Mutating a nanobody against a ChsH2 rubredoxin-like zinc ribbon domain-containing protein

The nanobody covers a largely hydrophobic surface of this target, where leucine, valine and phenylalanine side chains project from several strands, bordered by loops and a few charged residues. Every structure described here, and every conclusion about binding, is computed rather than measured.

Target sequence: MNINRCRNCGTKFLVARSVCPKCGKEDFEKVPARSGIVLESVELIATPDPYPDRYYLVLLDVDDVKVFCRSQEKLMEGSQADIQDDELGPICRKA

Starting nanobody: QVQLVESGGGLVQAGGSLRLSCAASGFTSDYYVMYWYRQAPGKEREWVAAIASVDGSTRYADSVKGRFTISRDNAKNTVYLQMNSLKPEDTAVYYCNVVIFSRGKPAEQYWGQGTQVTVSA

Co-folded model of the target and the binder:
């Protein structure tokens, strides 16, 4: 997946914007996001097919940007996780 | 105290439409995912749709893609499920669920009481 970064001040954000929320400039770049630090994971019971009976909703910190992903395993707070795009949204796994 | 209240259920003929609402109150976190689930008699609860707070992204189960739309009104802290082209197979109790991530405490899950949707042939 990609996150957005202002070329003028370095502020990062997930959702594309027309102007930087910090400095007001309009020059942005996309930065690839391959991993982040797990902030928390929560088990979900009813899952969409083809996923298992259970999976986890995970909140990651990717260079100070908060991102949700889904994982088949419980990921521990403070650990590094790899992130990958999927049809049903980002998935993540132990690094 | 977090509360979720569903409304908008009812009886409708096949091919019709309903709009479900889930009014959420009692939390202030910017990091959450809202879900719609449903449970038909004698079946397991299944996921229907999701909307994420961080980017407004939406996801749908294959059985409802193209017919159902999840949306959110931030000003009213309310999530909607617009259900079009309803089929008898959509008959179920519909539940909203929120998973909330808060600084300094464990993530929390909350469920509403459910609202009945009945689609007649």

Numbering runs sequentially along each chain, without an antibody numbering scheme. At the start, the binder's CDR3 lays Phe101 against target Glu40, Val42, Leu57, Leu59 and Phe68. CDR1 and CDR2 also reach target Phe68, while framework Tyr37 and Trp47 meet target Ala46 and Pro48. Each variant is made from, and compared with, the best design so far, called the baseline.

The first variant is Val54→Leu in CDR2, where the valine rests on target Leu14 and Phe68. It is predicted to bind better and becomes the baseline. Leu54 leaves target Leu14 and packs against Lys66, Val67 and Phe68, so its extra reach probably seats it better on that strand. Elsewhere, binder Ala52 meets target Phe68 and Trp111 meets target Ile45, while Tyr37 loses its hydrogen bond to the target Ala46 backbone and Ala107 leaves target Val42.

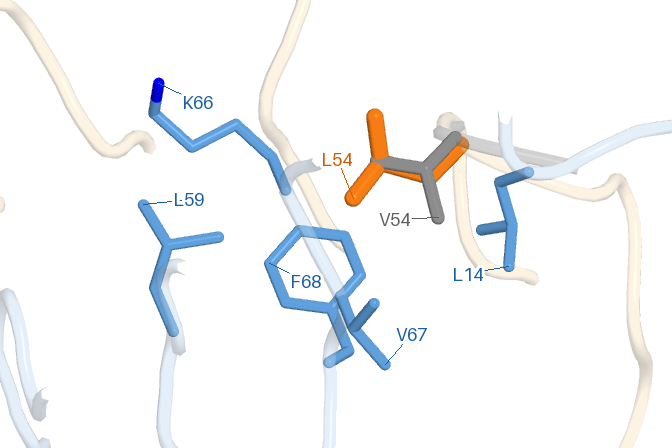
Val54→Leu near target Leu14, Lys66, Val67 and Phe68, with the old side chain gray, the new one orange and target residues blue. The close-ups each come from a single predicted structure, whose polar contacts are dashed; the text counts only contacts that most of the models share.

Tyr31→Trp in CDR1 is paired with Ala52→Tyr in CDR2. The old residues touch target Lys66 and Phe68, respectively. The result is a predicted gain, and both mutations join the baseline. Each keeps its partner, and larger rings plausibly bury more of the lysine's aliphatic stem and the phenylalanine's ring. Their separate contributions are unknown.

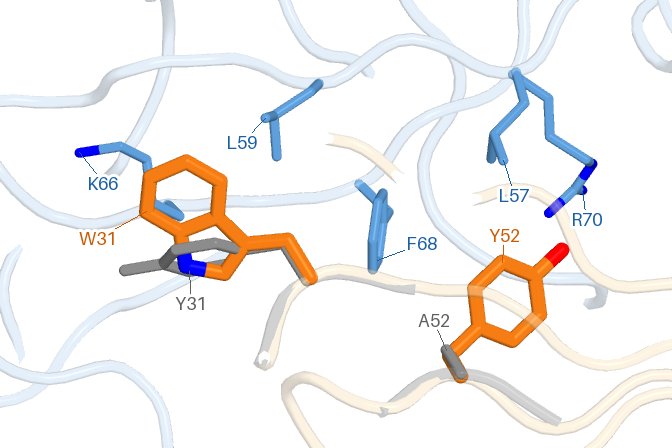
Tyr31→Trp and Ala52→Tyr with target Leu57, Leu59, Lys66, Phe68 and Arg70.

Next come Ser53→Asp in CDR2 and Gln109→Tyr in CDR3. The serine only grazes target Phe68, whereas the glutamine lies on target Val42 and hydrogen-bonds to the Glu43 backbone. This variant is expected to be a much weaker binder, and it yields no reliable placement on the target. A charge near the hydrophobic patch or loss of the glutamine's hydrogen bond could be responsible.

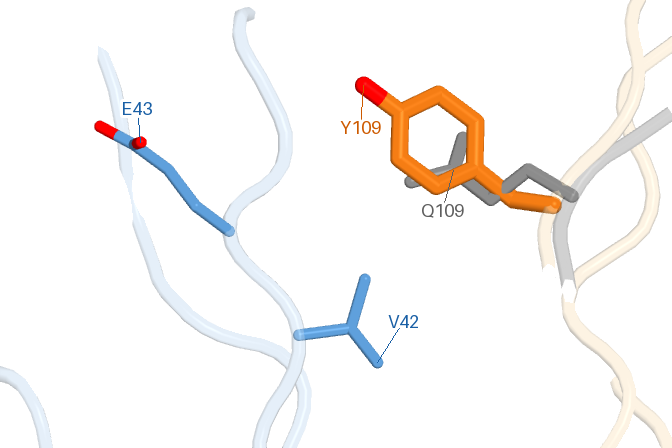
Gln109→Tyr beside target Val42 and Glu43.

Ser53→Asn changes that same lightly touching serine on its own. It is predicted to weaken binding greatly. Asn53 makes no consistent contact with the target, and the contacts do not explain so large an effect. Perhaps serine supports the shape of CDR2.

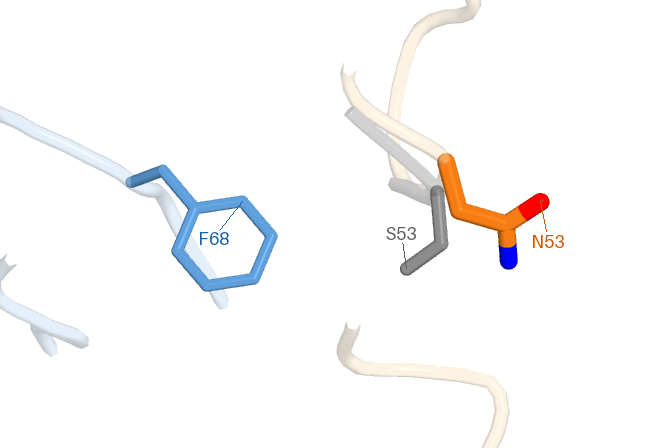
Ser53→Asn near target Phe68.

Leu54→Met replaces the binder residue lying across target Lys66, Val67 and Phe68. The predicted loss is large, and the complex no longer has a well-defined arrangement. Methionine is also hydrophobic, but it is unbranched and more flexible, which suggests that shape matters here.

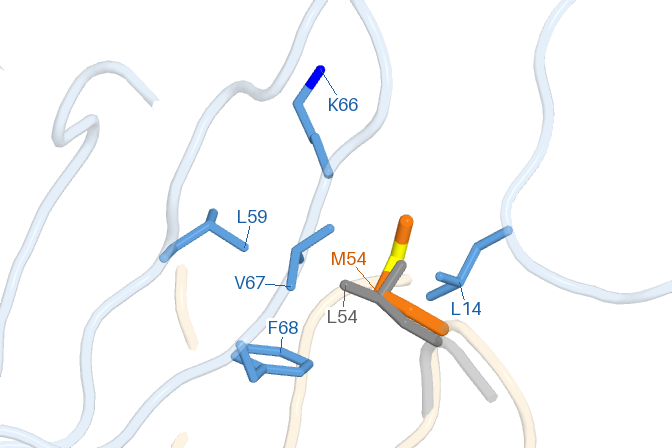
Leu54→Met with target Leu14, Leu59, Lys66, Val67 and Phe68.

Ser53→Gly is combined with Phe101→His, altering both the serine at the edge of target Phe68 and the ring set among target Glu40, Val42, Leu57, Leu59 and Phe68. The pair is predicted to bind far worse, with no dependable binding mode. Glycine may loosen CDR2, and the smaller, more polar histidine may suit the hydrophobic patch poorly. Either could suffice.

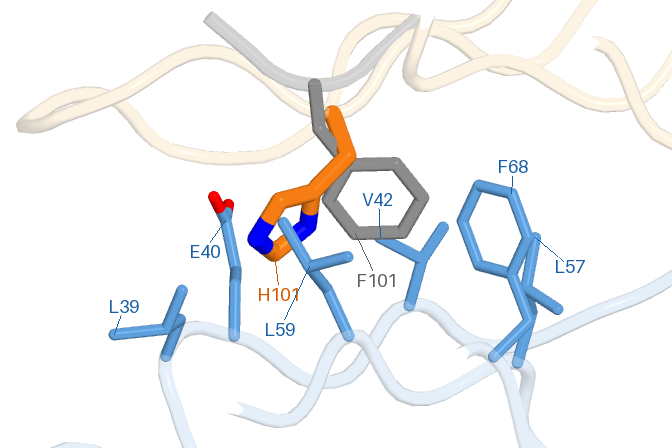
Phe101→His, laid onto the baseline pose, with target Glu40, Val42, Leu57, Leu59 and Phe68.

Tyr35→Met in CDR1 accompanies Arg59→Tyr in CDR2. Tyr35 contacts target Leu44, and Arg59 both leans on target Leu88 and hydrogen-bonds to its backbone. Predicted binding is essentially unchanged, so the baseline stays. Met35 still contacts target Leu44, while Tyr59 gives up the hydrogen bond and lies against target Leu88 and Gly89. Both sites may be tolerant, or the effects may cancel.

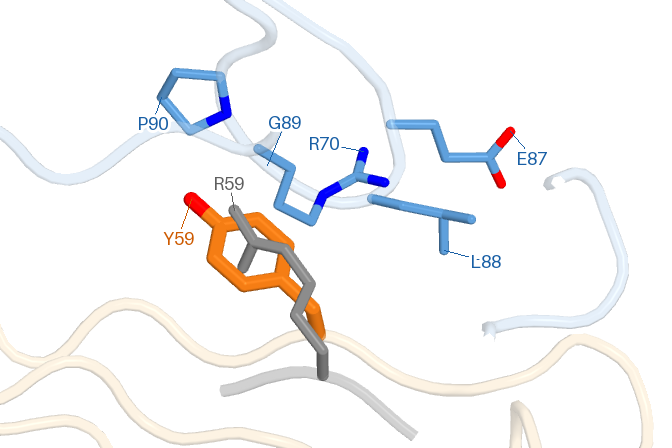
Arg59→Tyr beside target Arg70, Leu88 and Gly89.

Leu54→Glu and Phe101→Tyr alter two binder residues that share target Phe68, with the leucine also covering Lys66 and Val67 and the phenylalanine the patch around Leu57. Together they are expected to reduce affinity sharply, and the binder's position becomes uncertain. Both bring polar groups to largely nonpolar contacts, a likely cost even with target Lys66 available to the glutamate.

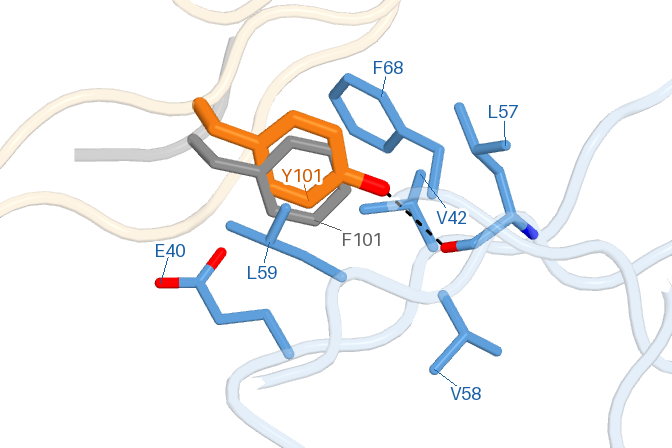
Phe101→Tyr among target Glu40, Val42, Leu57, Leu59 and Phe68.

Phe101→Trp, made alone, enlarges the ring that contacts target Glu40, Val42, Leu57, Leu59 and Phe68. This is a large predicted loss, and no trustworthy complex emerges. Tryptophan keeps the aromatic character, so the site seems to demand a close match to phenylalanine's size and shape.

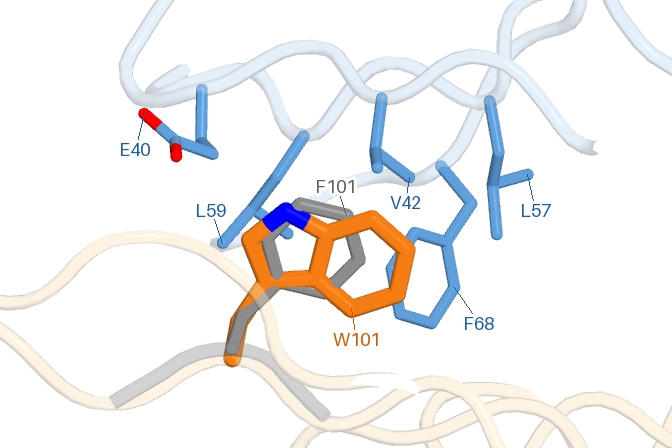
Phe101→Trp with target Glu40, Val42, Leu57, Leu59 and Phe68.

Ser53→Leu with Leu54→Val changes adjacent CDR2 residues, one skimming target Phe68 and the other covering Lys66, Val67 and Phe68. The variant is predicted to bind much worse and cannot be placed with confidence. Valine undoes the earlier gain, but the starting design accommodated it, so replacing the serine probably contributes too.

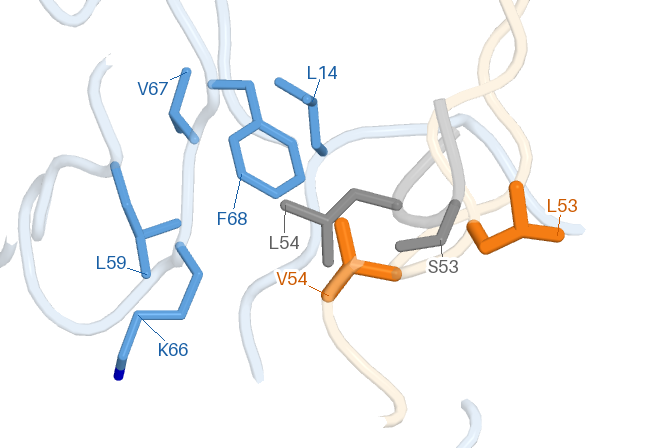
Ser53→Leu and Leu54→Val near target Leu14, Lys66, Val67 and Phe68.

Asp55→Pro and Arg59→Leu also fall in CDR2. The aspartate touches target Leu14, and the arginine contacts target Leu88 and its backbone. The combination is predicted to weaken binding substantially. Pro55 reaches target Leu14 and Val15, and binder Leu59 stays on target Leu88 without the hydrogen bond. However, binder Leu54 loses target Lys66, Val67 and Phe68. Proline may reshape the loop and pull its neighbor away, though its effect is not isolated.

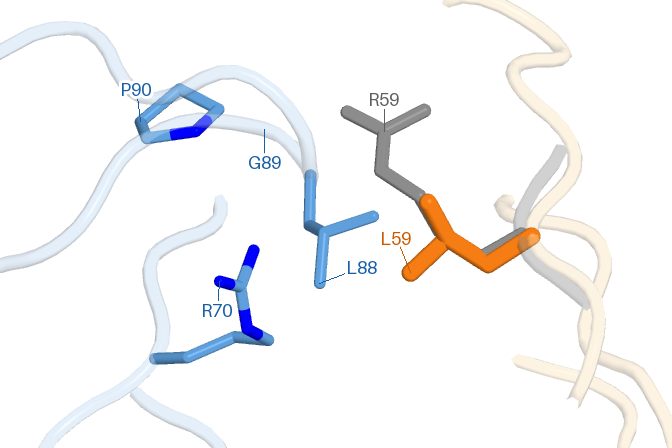
Arg59→Leu beside target Arg70, Leu88 and Gly89.

In CDR3, Lys105→Arg and Pro106→Lys replace two residues that just brush target Glu40. Predicted affinity stays about level, and neither mutation is kept. The new side chains also make only marginal contact with that glutamate, so nearby positive charge alone appears insufficient.

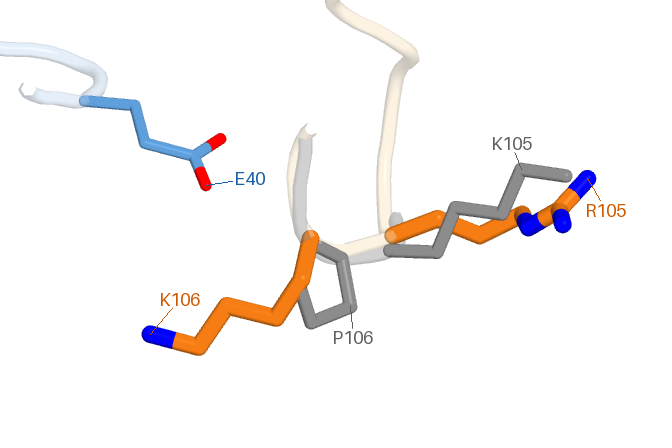
Lys105→Arg and Pro106→Lys near target Glu40.

Arg59→Thr is paired with Pro106→Arg. The old arginine packs and hydrogen-bonds at target Leu88, while the proline hardly reaches target Glu40. This variant is expected to be a stronger binder, and both mutations enter the baseline. Thr59 keeps the packing without the hydrogen bond, and Arg106 forms salt bridges with target Glu40 and Glu77. Its broad guanidinium group may span the two acids as lysine did not. That is a plausible source of the gain, but neither mutation is tested alone.

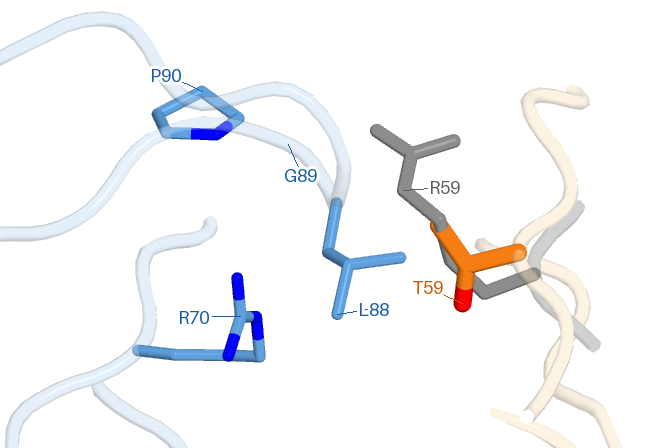
Arg59→Thr with target Arg70, Leu88 and Gly89.

Asp55→Val and Thr59→Trp change the CDR2 residues resting on target Leu14 and Leu88, respectively. They are expected to reduce affinity severely, leaving the binding mode unresolved. Aspartate may help hold the CDR2 turn, which would also fit the proline result, or tryptophan may be too bulky beside target Leu88.

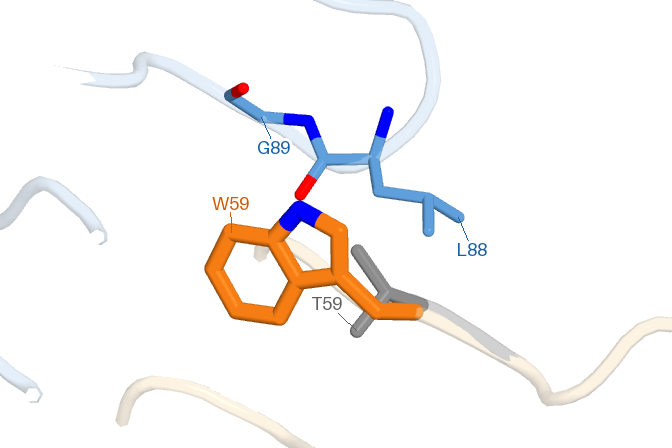
Thr59→Trp, laid onto the baseline pose, near target Leu88 and Gly89.

Val99→Tyr is combined with Phe101→Trp in CDR3. The valine sits on target Val42 and Leu57, next to the phenylalanine's patch. The variant is expected to be a far weaker binder, and it shifts on the target. Tyr99 packs on target Leu44 and hydrogen-bonds to the backbone of Ile45, Ala46 and Thr47, while Trp101 retains only target Val42, Leu57 and Phe68. Binder Tyr35 leaves target Leu44, Arg106 loses its salt bridge to target Glu77, and Gln109 loses its bond to target Glu43. The larger rings seem to displace the binder, costing more than the new hydrogen bonds return.

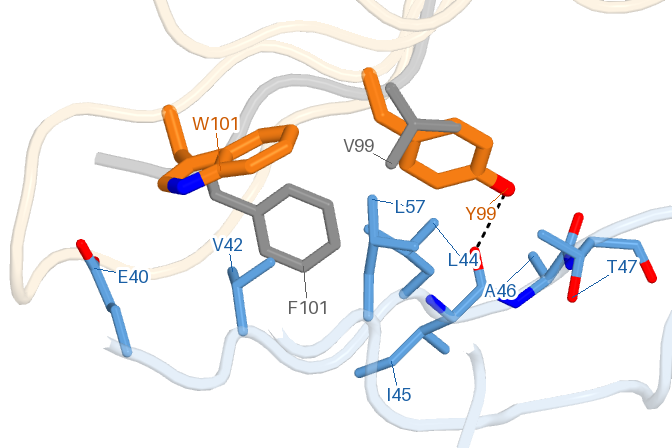
Val99→Tyr and Phe101→Trp, with the old binder laid onto the variant's pose, near target Val42, Leu44, Ile45, Ala46, Thr47 and Leu57.

Leu54→Ile swaps the binder leucine on target Lys66, Val67 and Phe68 for its isomer. It is predicted to bind worse. Ile54 keeps target Lys66 and Phe68 but misses Val67. Like valine, isoleucine branches close to the backbone, and leucine's more distant fork appears to fit better.

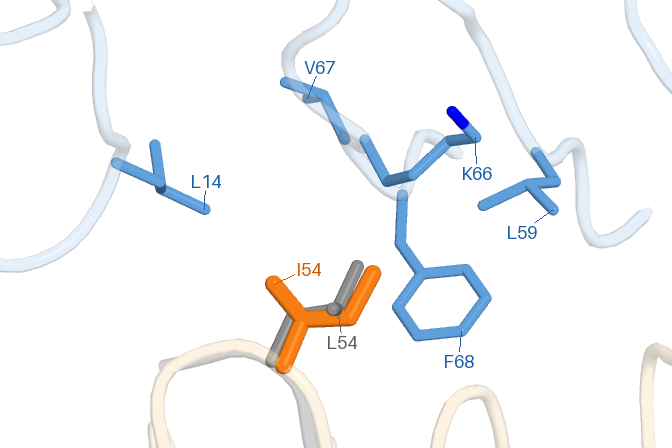
Leu54→Ile with target Leu14, Leu59, Lys66, Val67 and Phe68.

Thr59→Arg restores the original residue in place of the threonine on target Leu88, and Phe101→Leu removes the ring from the patch around target Leu57 and Phe68. The predicted loss is large, with no convincing placement of the binder. Earlier baselines carried Arg59, so the likelier cause is that leucine fills the patch less well, although the pair is not separated.

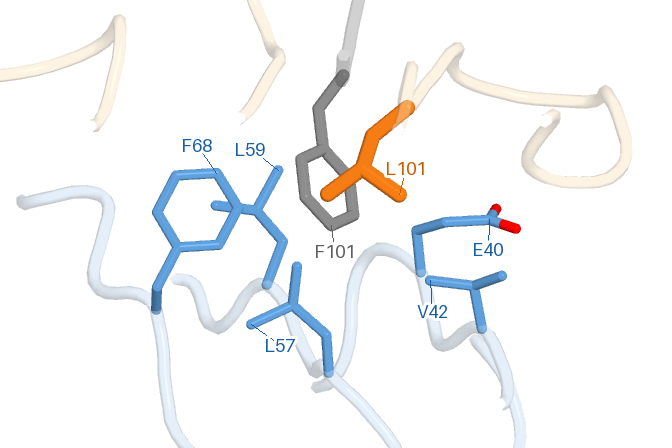
Phe101→Leu among target Glu40, Val42, Leu57, Leu59 and Phe68.

The best design overall carries Tyr31→Trp, Ala52→Tyr, Val54→Leu, Arg59→Thr and Pro106→Arg. It is predicted to bind far better than the starting nanobody, and its interface is modelled with confidence.

Final nanobody: QVQLVESGGGLVQAGGSLRLSCAASGFTSDWYVMYWYRQAPGKEREWVAAIYSLDGSTTYADSVKGRFTISRDNAKNTVYLQMNSLKPEDTAVYYCNVVIFSRGKRAEQYWGQGTQVTVSA

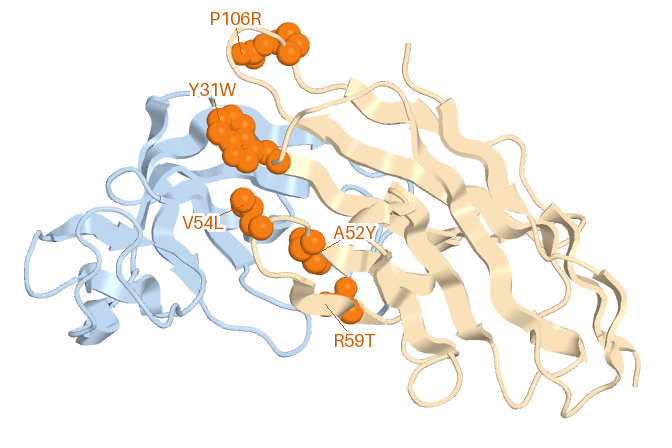
The final complex, with the target pale blue, the binder pale orange and side chains that differ from the start as orange spheres.

For this target, the predictions favor closely fitted hydrophobic side chains at the center. Binder position 101 wants phenylalanine against target Val42, Leu57, Leu59 and Phe68, with the compact Val33 and Val99 nearby. Position 54 wants leucine across target Lys66, Val67 and Phe68. The aromatic pair Trp31 and Tyr52 is favored over target Lys66 and Phe68.

At the rim, the predictions favor Arg106 bridging target Glu40 and Glu77, together with Thr59 on target Leu88, where a hydrogen bond seems dispensable. They also support keeping Ser53 and Asp55 in CDR2 and Gln109 at the target Glu43 backbone, though only the serine was changed alone. They argue against polar or differently shaped residues at binder positions 54 and 101, added bulk at 99 and 101 together, and substitutions likely to disturb the CDR2 turn, even where the original residue makes little contact.